# Side-chain replacements in a minibinder against a Maricaulis ASCH domain-containing protein

The target is an ASCH domain-containing protein from Maricaulis.

Target sequence: MTPEQEKAWQAFCQTRGHEGTPVFVGAFGDGPELADELLALILIDQKTATCSRAIWYGQQGLALPEPGDLCLILDGQGRPRCVIETVSARIAPFSSGDADFARAEGEGDLSFEWWRAAHVDYFTREAARAGLTFDLDEDVVFEHFRRVWTVPETDAE

Starting binder sequence: MYIEYLEKLKGLSKEEAFEFLLELYEEMEEEGIDSPQTVGNEIFDILQAVGPYALPLEDFLELKEEVKEYFLKQGIVVVEYKGI

The two are predicted to dock like this:
Amino acid sequence: MTPEQEKAWQAFCQTRGHEGTPVFVGAFGDGPELADELLALILIDQKTATCSRAIWYGQQGLALPEPGDLCLILDGQGRPRCVIETVSARIAPFSSGDADFARAEGEGDLSFEWWRAAHVDYFTREAARAGLTFDLDEDVVFEHFRRVWTVPETDAE
Amino acid sequence: MYIEYLEKLKGLSKEEAFEFLLELYEEMEEEGIDSPQTVGNEIFDILQAVGPYALPLEDFLELKEEVKEYFLKQGIVVVEYKGI
């Protein structure tokens, strides 16, 4: 963690009486611009879910999300912005995604059609980086979360 | 497409892989097309995308942390991404 990220995490810990480290420190998306867009949706409580390829966790050496897991969420420049808590997570084929999950992800026009197209595009590009393909029946992790703390904007140190 | 980097990283020790990534960073940064931050982001993205297929998992995890620390000392903050 950067000094700024560490300071934000310690402030969260002090406020909530928490001890430990976040299970993940990072952003949503695949670059600074998308990261900022998705973060903005989280900060207004519109985005409360996320979807990741299940192979991503094995590939990155991360345990699958469990209820209560805490993540420090960054903007596209790596500055800390909020803490989210995992509410639920399940592994299922991507093709099992539905309109309710699309609405919880809170992206685009909130429709299932937009959600599916956007995620097929994202996962296809992610897989292609390593010369792999994305299959609609590939297992993904459907995760719900809630924002439990927001980095104060007036902390300009 | 990062698959060419997968082939170049395969079979390297963690130390050799680190040196490869630093040399690639220097080559791209010397071209002057992108900022050091943008180049650092690209190097880290390459590592995340192909590293697990090129290196033993333990070496990949250690290398990821070492690369993050190296860039941080240069004022470059790289970001991990968690889905969409």

Every structure and outcome here comes from computational prediction, with nothing measured at the bench.

## 1. Ile3 to Val

Of the starting design and the Ile3 to Val mutant, neither is predicted to be the better binder. In the binder's first helix, Ile3 rests against target Gly131, while the shorter Val meets target Ala130. One small nonpolar contact seems to substitute for another, and the starting design remains the current lead.

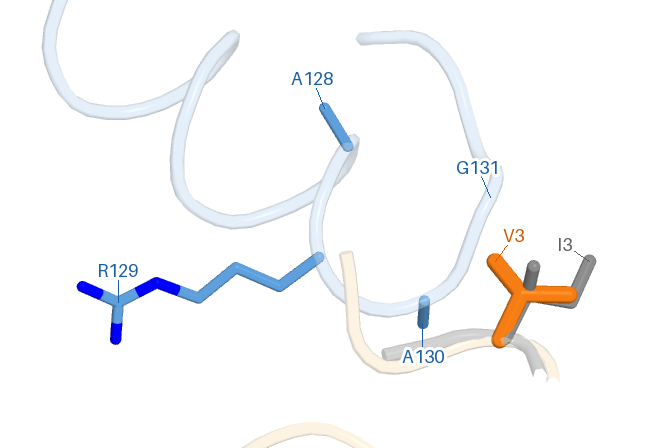
Binder Ile3 to Val near target Ala130 and Gly131, with the old side chain gray, the new one orange and target residues blue. Only one of the repeated predictions is pictured each time, with dashes for its possible hydrogen bonds; only those that persist from model to model count as bonds in the text.

## 2. Val79 to Ile and Glu80 to Asp

With Val79 to Ile and Glu80 to Asp, modelled binding seems about as strong as the current lead's. In the binder's C-terminal tail, Ile79 lies against target Gly76, Gln77 and Gly78, a loop that Val only grazes. Asp80 keeps the contact with target Phe24 and the backbone hydrogen bond to Ala27. Neither replacement is kept.

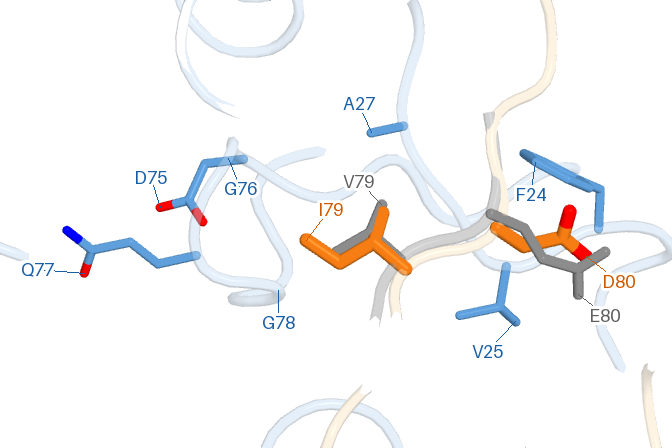
Binder Val79 to Ile and Glu80 to Asp, with target Phe24, Ala27 and Asp75 through Gly78.

## 3. Pro52 to Asp and Glu80 to Lys

For Pro52 to Asp with Glu80 to Lys, predicted binding is steady. In the binder's third helix, Pro52 skims target Gln60, whereas Asp meets target Gln59. Lys80 holds the same contacts as Glu despite the reversed charge, suggesting that charge matters little there. The current lead stands.

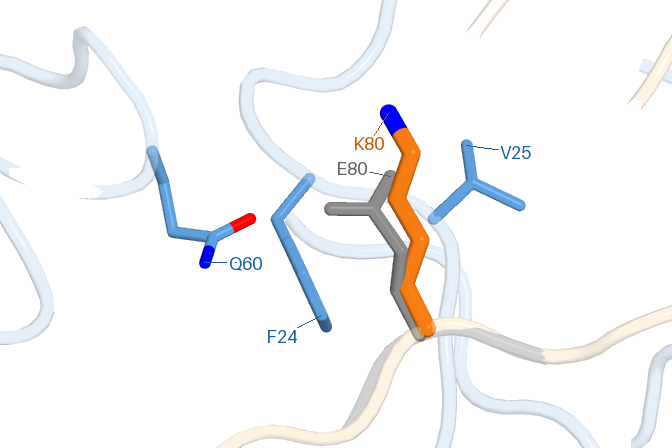
Binder Glu80 to Lys beside target Phe24, Val25 and Gln60.

## 4. Tyr53 to Val

Between the current lead and the Tyr53 to Val mutant, the better predicted binder is the mutant. Tyr53, in the binder's third helix, presses on target Ala130 and Leu132, while Val only brushes target Gln59 and Ala130.

Binder Lys82 gains contact with target Trp56, although binder Tyr2 loses its backbone bond to target Arg129 and binder Val50 leaves target Ala130. Removing the bulky ring may let the binder settle differently. This mutant becomes the current lead.

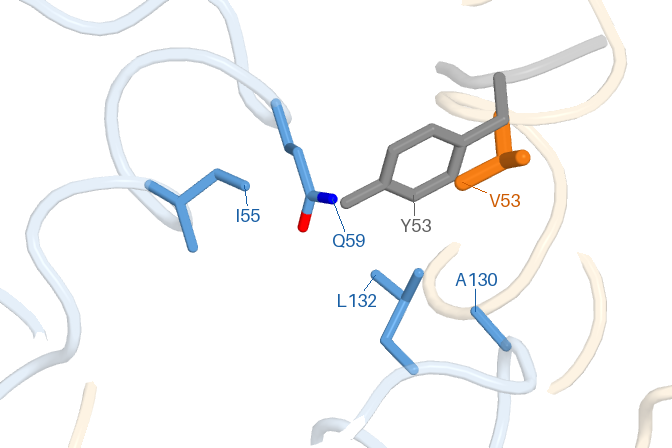
Binder Tyr53 to Val among target Ile55, Gln59, Ala130 and Leu132.

## 5. Pro52 to Phe

The Pro52 to Phe mutant is predicted to bind far less strongly than the current lead. Binder Pro52 now sits against target Gln59, but the mutant cannot be placed reliably, so its contacts are unknown. A large ring may not fit here, and Pro stays.

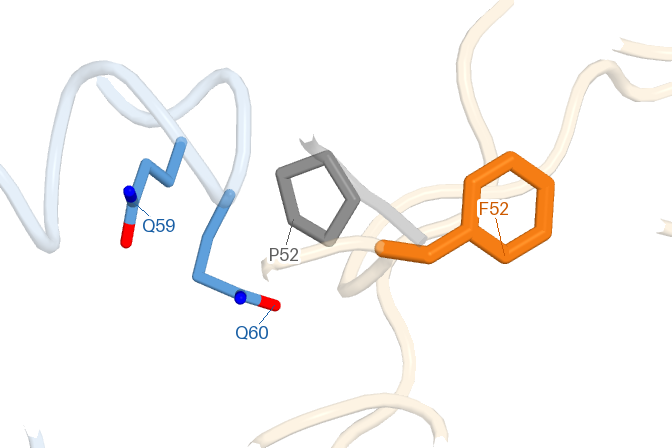
Binder Pro52 to Phe near target Gln59 and Gln60, with the mutant laid onto the earlier design's pose.

## 6. Ile3 to Ala and Leu57 to Phe

For Ile3 to Ala with Leu57 to Phe, computed binding is lower. Binder position 3 trades contact with target Gly131 for a backbone bond to Arg129. In the fourth helix, where Leu57 hardly reaches the target, Phe meets target Trp56, Tyr57, Gly58 and Ala63. However, binder Pro52, Phe60 and Lys64 lose their hold on the target's Gln59–Gln60 patch, which may outweigh those gains. Both replacements are dropped.

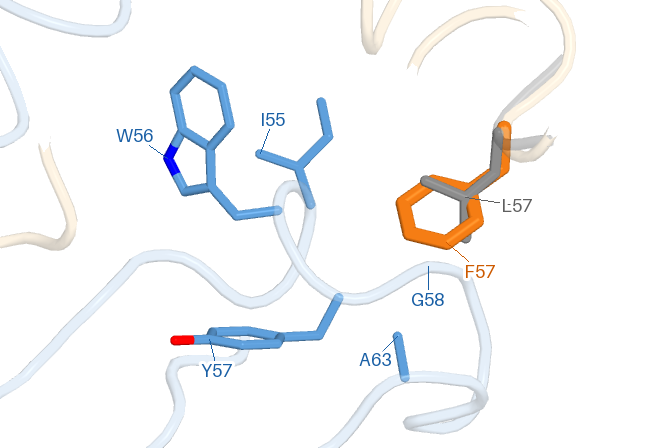
Binder Leu57 to Phe near target Trp56, Tyr57, Gly58 and Ala63, with the old binder laid onto the new pose.

## 7. Met1 to Val and Leu72 to Ile

Of the current lead and the mutant with Met1 to Val and Leu72 to Ile, the lead is expected to bind better. Val1 largely gives up Met's contact with target Ala128. Ile72, in the binder's fourth helix, touches target Thr2 just as Leu does. These contacts do not clearly explain the decline, and the lead is unchanged.

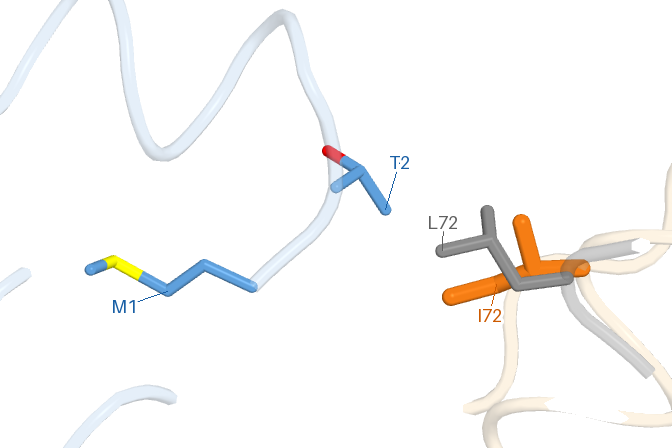
Binder Leu72 to Ile beside target Met1 and Thr2.

## 8. Tyr2 to Phe and Val79 to Glu

With Tyr2 to Phe and Val79 to Glu, modelled binding appears far weaker than the current lead's. Phe2 stays against target Arg129 and regains the backbone bond. Glu79 presses on target Ala27 and Leu74, which Val only skims, and contacts with target Gln59 and Gln60 are lost elsewhere. A charge against nonpolar groups may be costly, though its effect is not isolated. Neither replacement is retained.

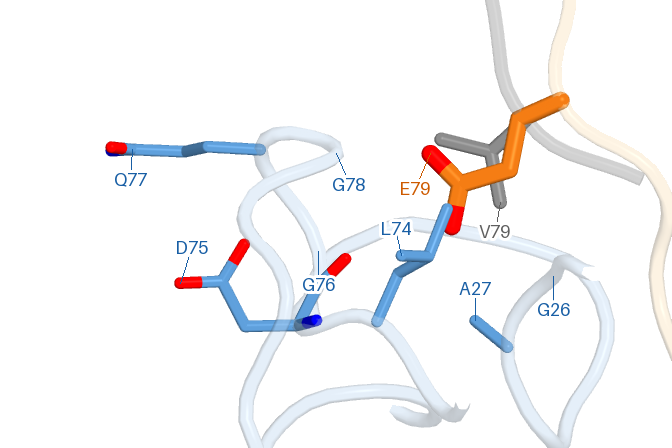
Binder Val79 to Glu with target Ala27 and Leu74 through Gly78.

## 9. Met1 to Gln and Leu72 to Tyr

For Met1 to Gln with Leu72 to Tyr, predicted binding is higher. Gln1 loosens the contact with target Ala128, while Tyr72 keeps target Thr2 and adds Pro3. Aromatic rings often stack well on proline, a plausible source of the gain, but either replacement could contribute. Both enter the current lead.

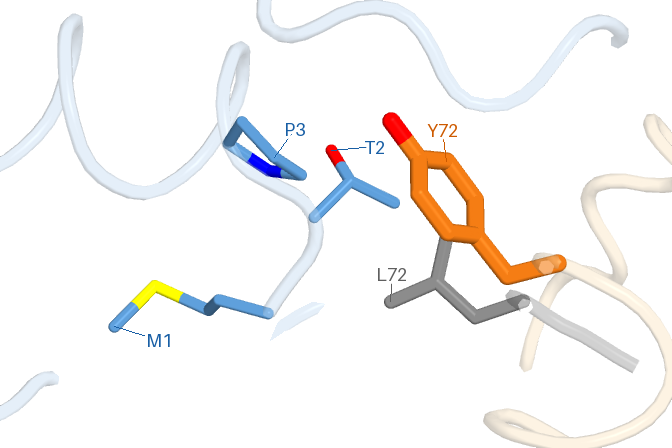
Binder Leu72 to Tyr beside target Met1, Thr2 and Pro3.

## 10. Ile3 to Thr and Glu80 to Gln

Between the current lead and the mutant with Ile3 to Thr and Glu80 to Gln, the mutant is the better computed binder. Thr3 makes only glancing contact where Ile rests on target Gly131. Gln80 retains target Phe24 and Ala27 and adds a hydrogen bond to Gln60, perhaps because its amide can both donate and accept. Binder Ile84 also gains contact with target Gly29 and Leu38. The credit cannot be divided, and both replacements are carried forward.

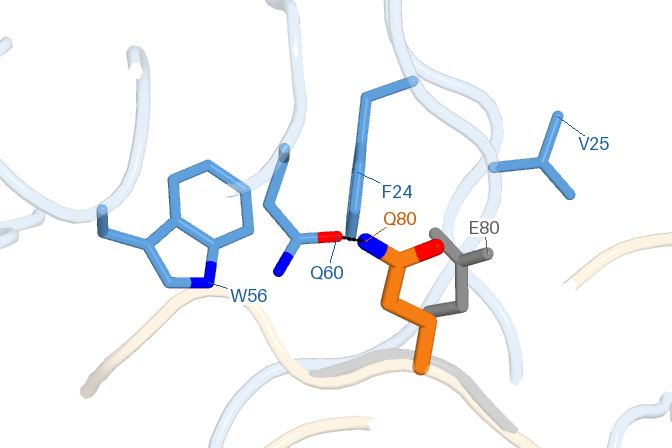
Binder Glu80 to Gln with target Phe24, Val25, Trp56 and Gln60.

## 11. Tyr2 to Arg and Ile84 to Ala

The mutant with Tyr2 to Arg and Ile84 to Ala is expected to bind much less strongly than the current lead. In the lead, Tyr2 lies along target Arg129, and Ile84 nestles among target Gly29, Leu38, His119 and Tyr122. The mutant has no trustworthy pose, so repulsion between arginines and an underfilled pocket are only possible explanations. It is set aside.

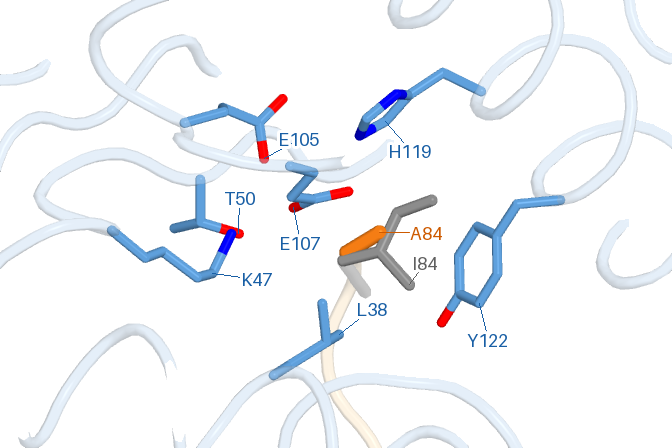
Binder Ile84 to Ala with target Leu38, Lys47, Thr50, His119 and Tyr122.

## 12. Val79 to Met

For Val79 to Met, modelled binding is lower. Met lies against target Ala27, Leu74, Gly76 and Gly78, a surface Val scarcely touches, so more contact is no guarantee of improvement. Val and Ile both branch near the backbone, which may support an extended tail better than Met or Glu can. Val stays.

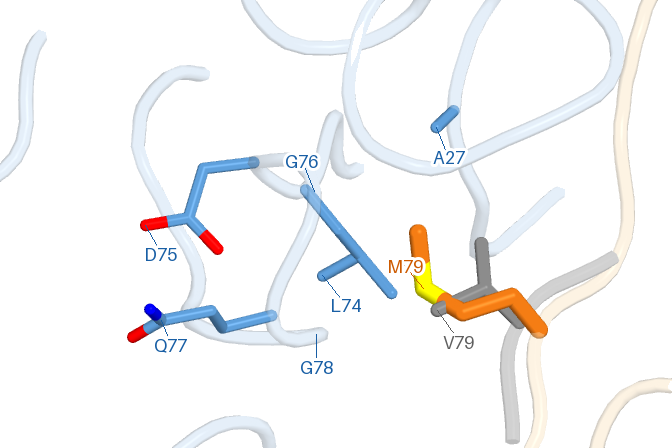
Binder Val79 to Met near target Ala27, Leu74, Gly76 and Gly78.

## 13. Gln1 to Leu and Pro52 to Glu

Of the current lead and the mutant with Gln1 to Leu and Pro52 to Glu, the lead is by far the better predicted binder. Leu1 firms up a faint contact with target Ala128, and Glu52 meets target Gln59 as Pro does, but binder Leu61 loses target Gln60. A longer side chain at 52 may disturb this patch, although Leu1 could share the blame. Neither is kept.

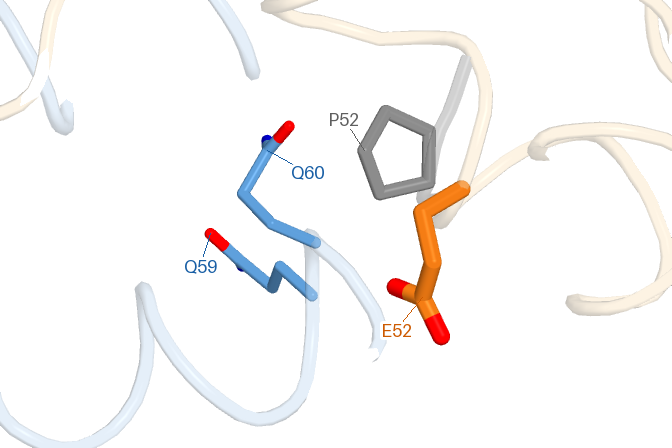
Binder Pro52 to Glu beside target Gln59 and Gln60.

## 14. Phe60 to Arg and Ile84 to Trp

With Phe60 to Arg and Ile84 to Trp, computed binding seems weaker than the current lead's. In the binder's fourth helix, position 60 exchanges packing against target Gln60 for a hydrogen bond to the Gln59 backbone. Trp84 reaches additional target residues, Leu34, Glu107, Trp114 and Ala118, but loses Gly29 and the backbone bond to Cys51. Either exchange could be costly, and the lead stands.

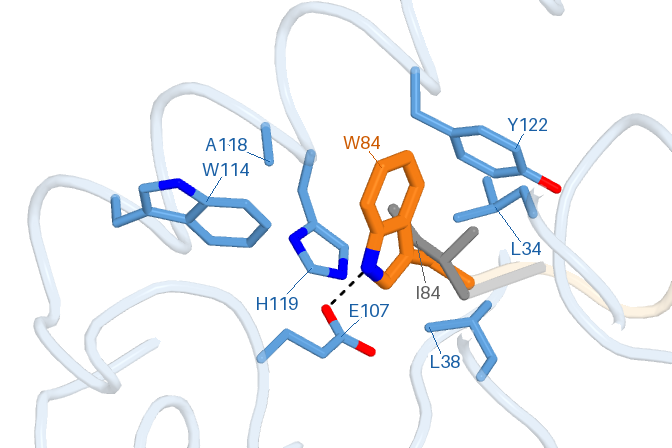
Binder Ile84 to Trp among target Leu34, Leu38, Trp114, His119 and Tyr122.

## 15. Tyr2 to Glu

For Tyr2 to Glu, predicted binding holds steady. Both side chains lie against target Arg129, but Glu forms a salt bridge in place of Tyr's backbone hydrogen bond. The two interactions may roughly offset each other, and Tyr is retained.

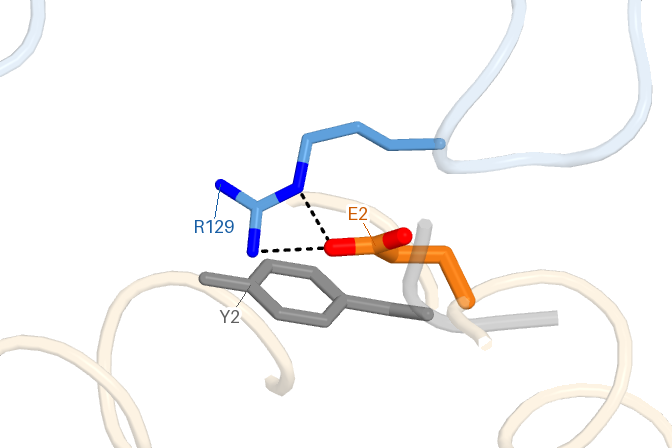
Binder Tyr2 to Glu beside target Arg129.

## 16. Ile84 to Val

Between the current lead and the Ile84 to Val mutant, the lead is expected to bind far better. Val still touches target Leu38, His119 and Tyr122, but loses Gly29 and the hydrogen bond from its backbone to target Lys47. Binder Leu61 and Lys64 also let go of target Gln60. Ile's one extra carbon apparently helps seat the tail, and Ile stays.

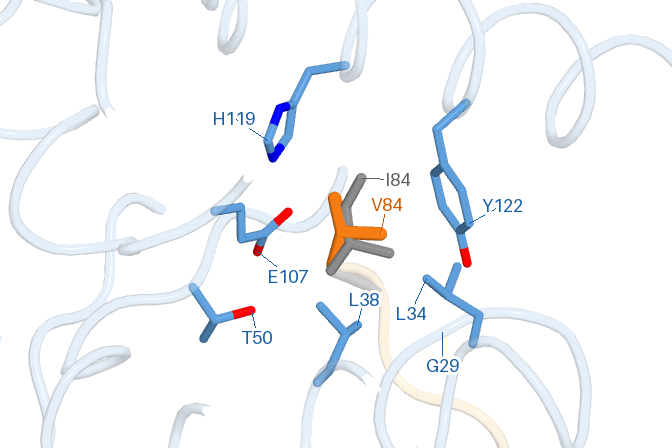
Binder Ile84 to Val with target Gly29, Leu38, Thr50, His119 and Tyr122.

## 17. Gln1 to Trp and Ile84 to Tyr

The mutant with Gln1 to Trp and Ile84 to Tyr is predicted to bind less strongly than the current lead. Trp1 covers target Ala128 and Arg129, which Gln only brushes. Tyr84 keeps Ile's backbone bonds and adds target Leu34 and Ala118 but loses Gly29, while binder Phe60 leaves target Gln60. The ring may fit the pocket less well, though Trp1 confounds that reading. Both are dropped.

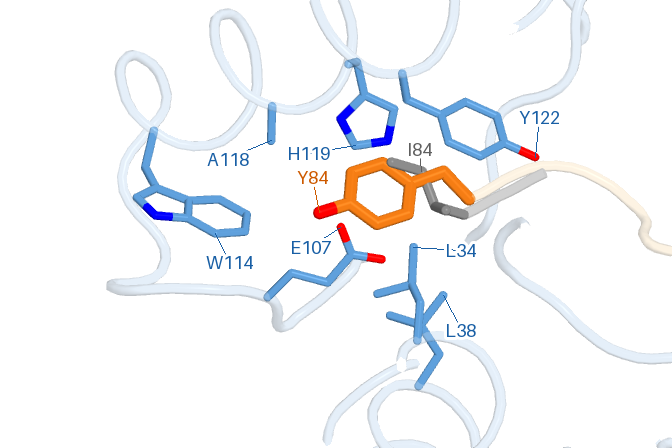
Binder Ile84 to Tyr among target Leu34, Leu38, Ala118, His119 and Tyr122.

## 18. Pro52 to Phe and Tyr72 to Asn

For Pro52 to Phe with Tyr72 to Asn, computed binding is much lower. Phe52 keeps the contact with target Gln59, but binder Leu61 loses target Gln60. Asn72 gives up target Pro3 and hardly reaches Thr2. Phe52 alone is very damaging in mutant 5, so Asn's share is uncertain. The current lead is unchanged.

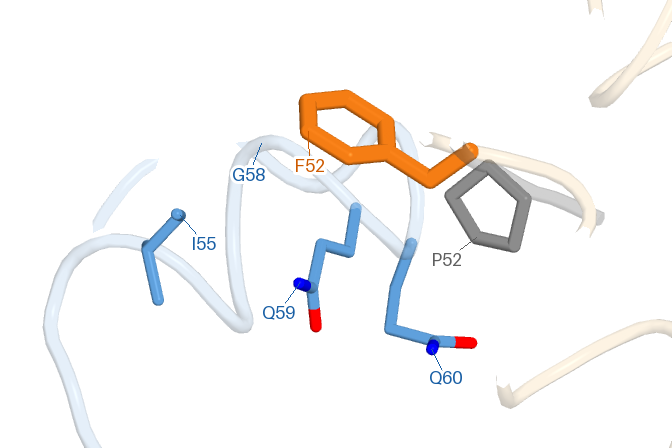
Binder Pro52 to Phe near target Ile55, Gly58, Gln59 and Gln60.

## The final design and what the target favors

The best design is mutant 10, which carries Met1 to Gln, Ile3 to Thr, Tyr53 to Val, Leu72 to Tyr and Glu80 to Gln. It is predicted to bind far better than the start, with a confidently modelled interface.

Final binder sequence: QYTEYLEKLKGLSKEEAFEFLLELYEEMEEEGIDSPQTVGNEIFDILQAVGPVALPLEDFLELKEEVKEYFYKQGIVVVQYKGI

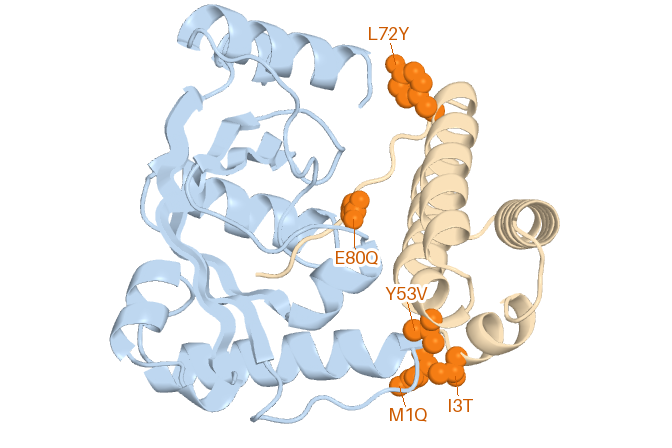
The whole final complex, with the target pale blue, the binder pale orange and side chains that differ from the start as orange spheres.

The predictions favor a binder anchored by its tail, with residues 80 to 84 forming backbone hydrogen bonds to target Ala27, Gly29 and Cys51. Ile is the preferred side chain at 84, in the pocket lined by target Leu38, His119 and Tyr122. Binder Tyr81 covers the target loop around Gly29, and binder Lys82 pairs with target Glu143, though neither is varied here. Position 80 appears to tolerate either charge, while neutral Gln adds a bond to target Gln60.

On the binder's helices, the predictions favor compact residues at 52 and 53, with Phe60, Leu61 and Lys64 gathered around target Gln60. An aromatic residue at 72, facing target Pro3, and polar residues at 1 and 3 also feature, with support only from paired replacements. At binder position 2, either Tyr or Glu suits target Arg129.

The predictions argue against shrinking Ile84, placing Phe at 52 or lengthening Val79 to Met. Less certainly, they disfavor aromatics at 84 and Glu at 52 or 79. Many of the mutants with weaker predicted binding loosen their hold on target Gln60, so new contacts that cost this patch are best avoided.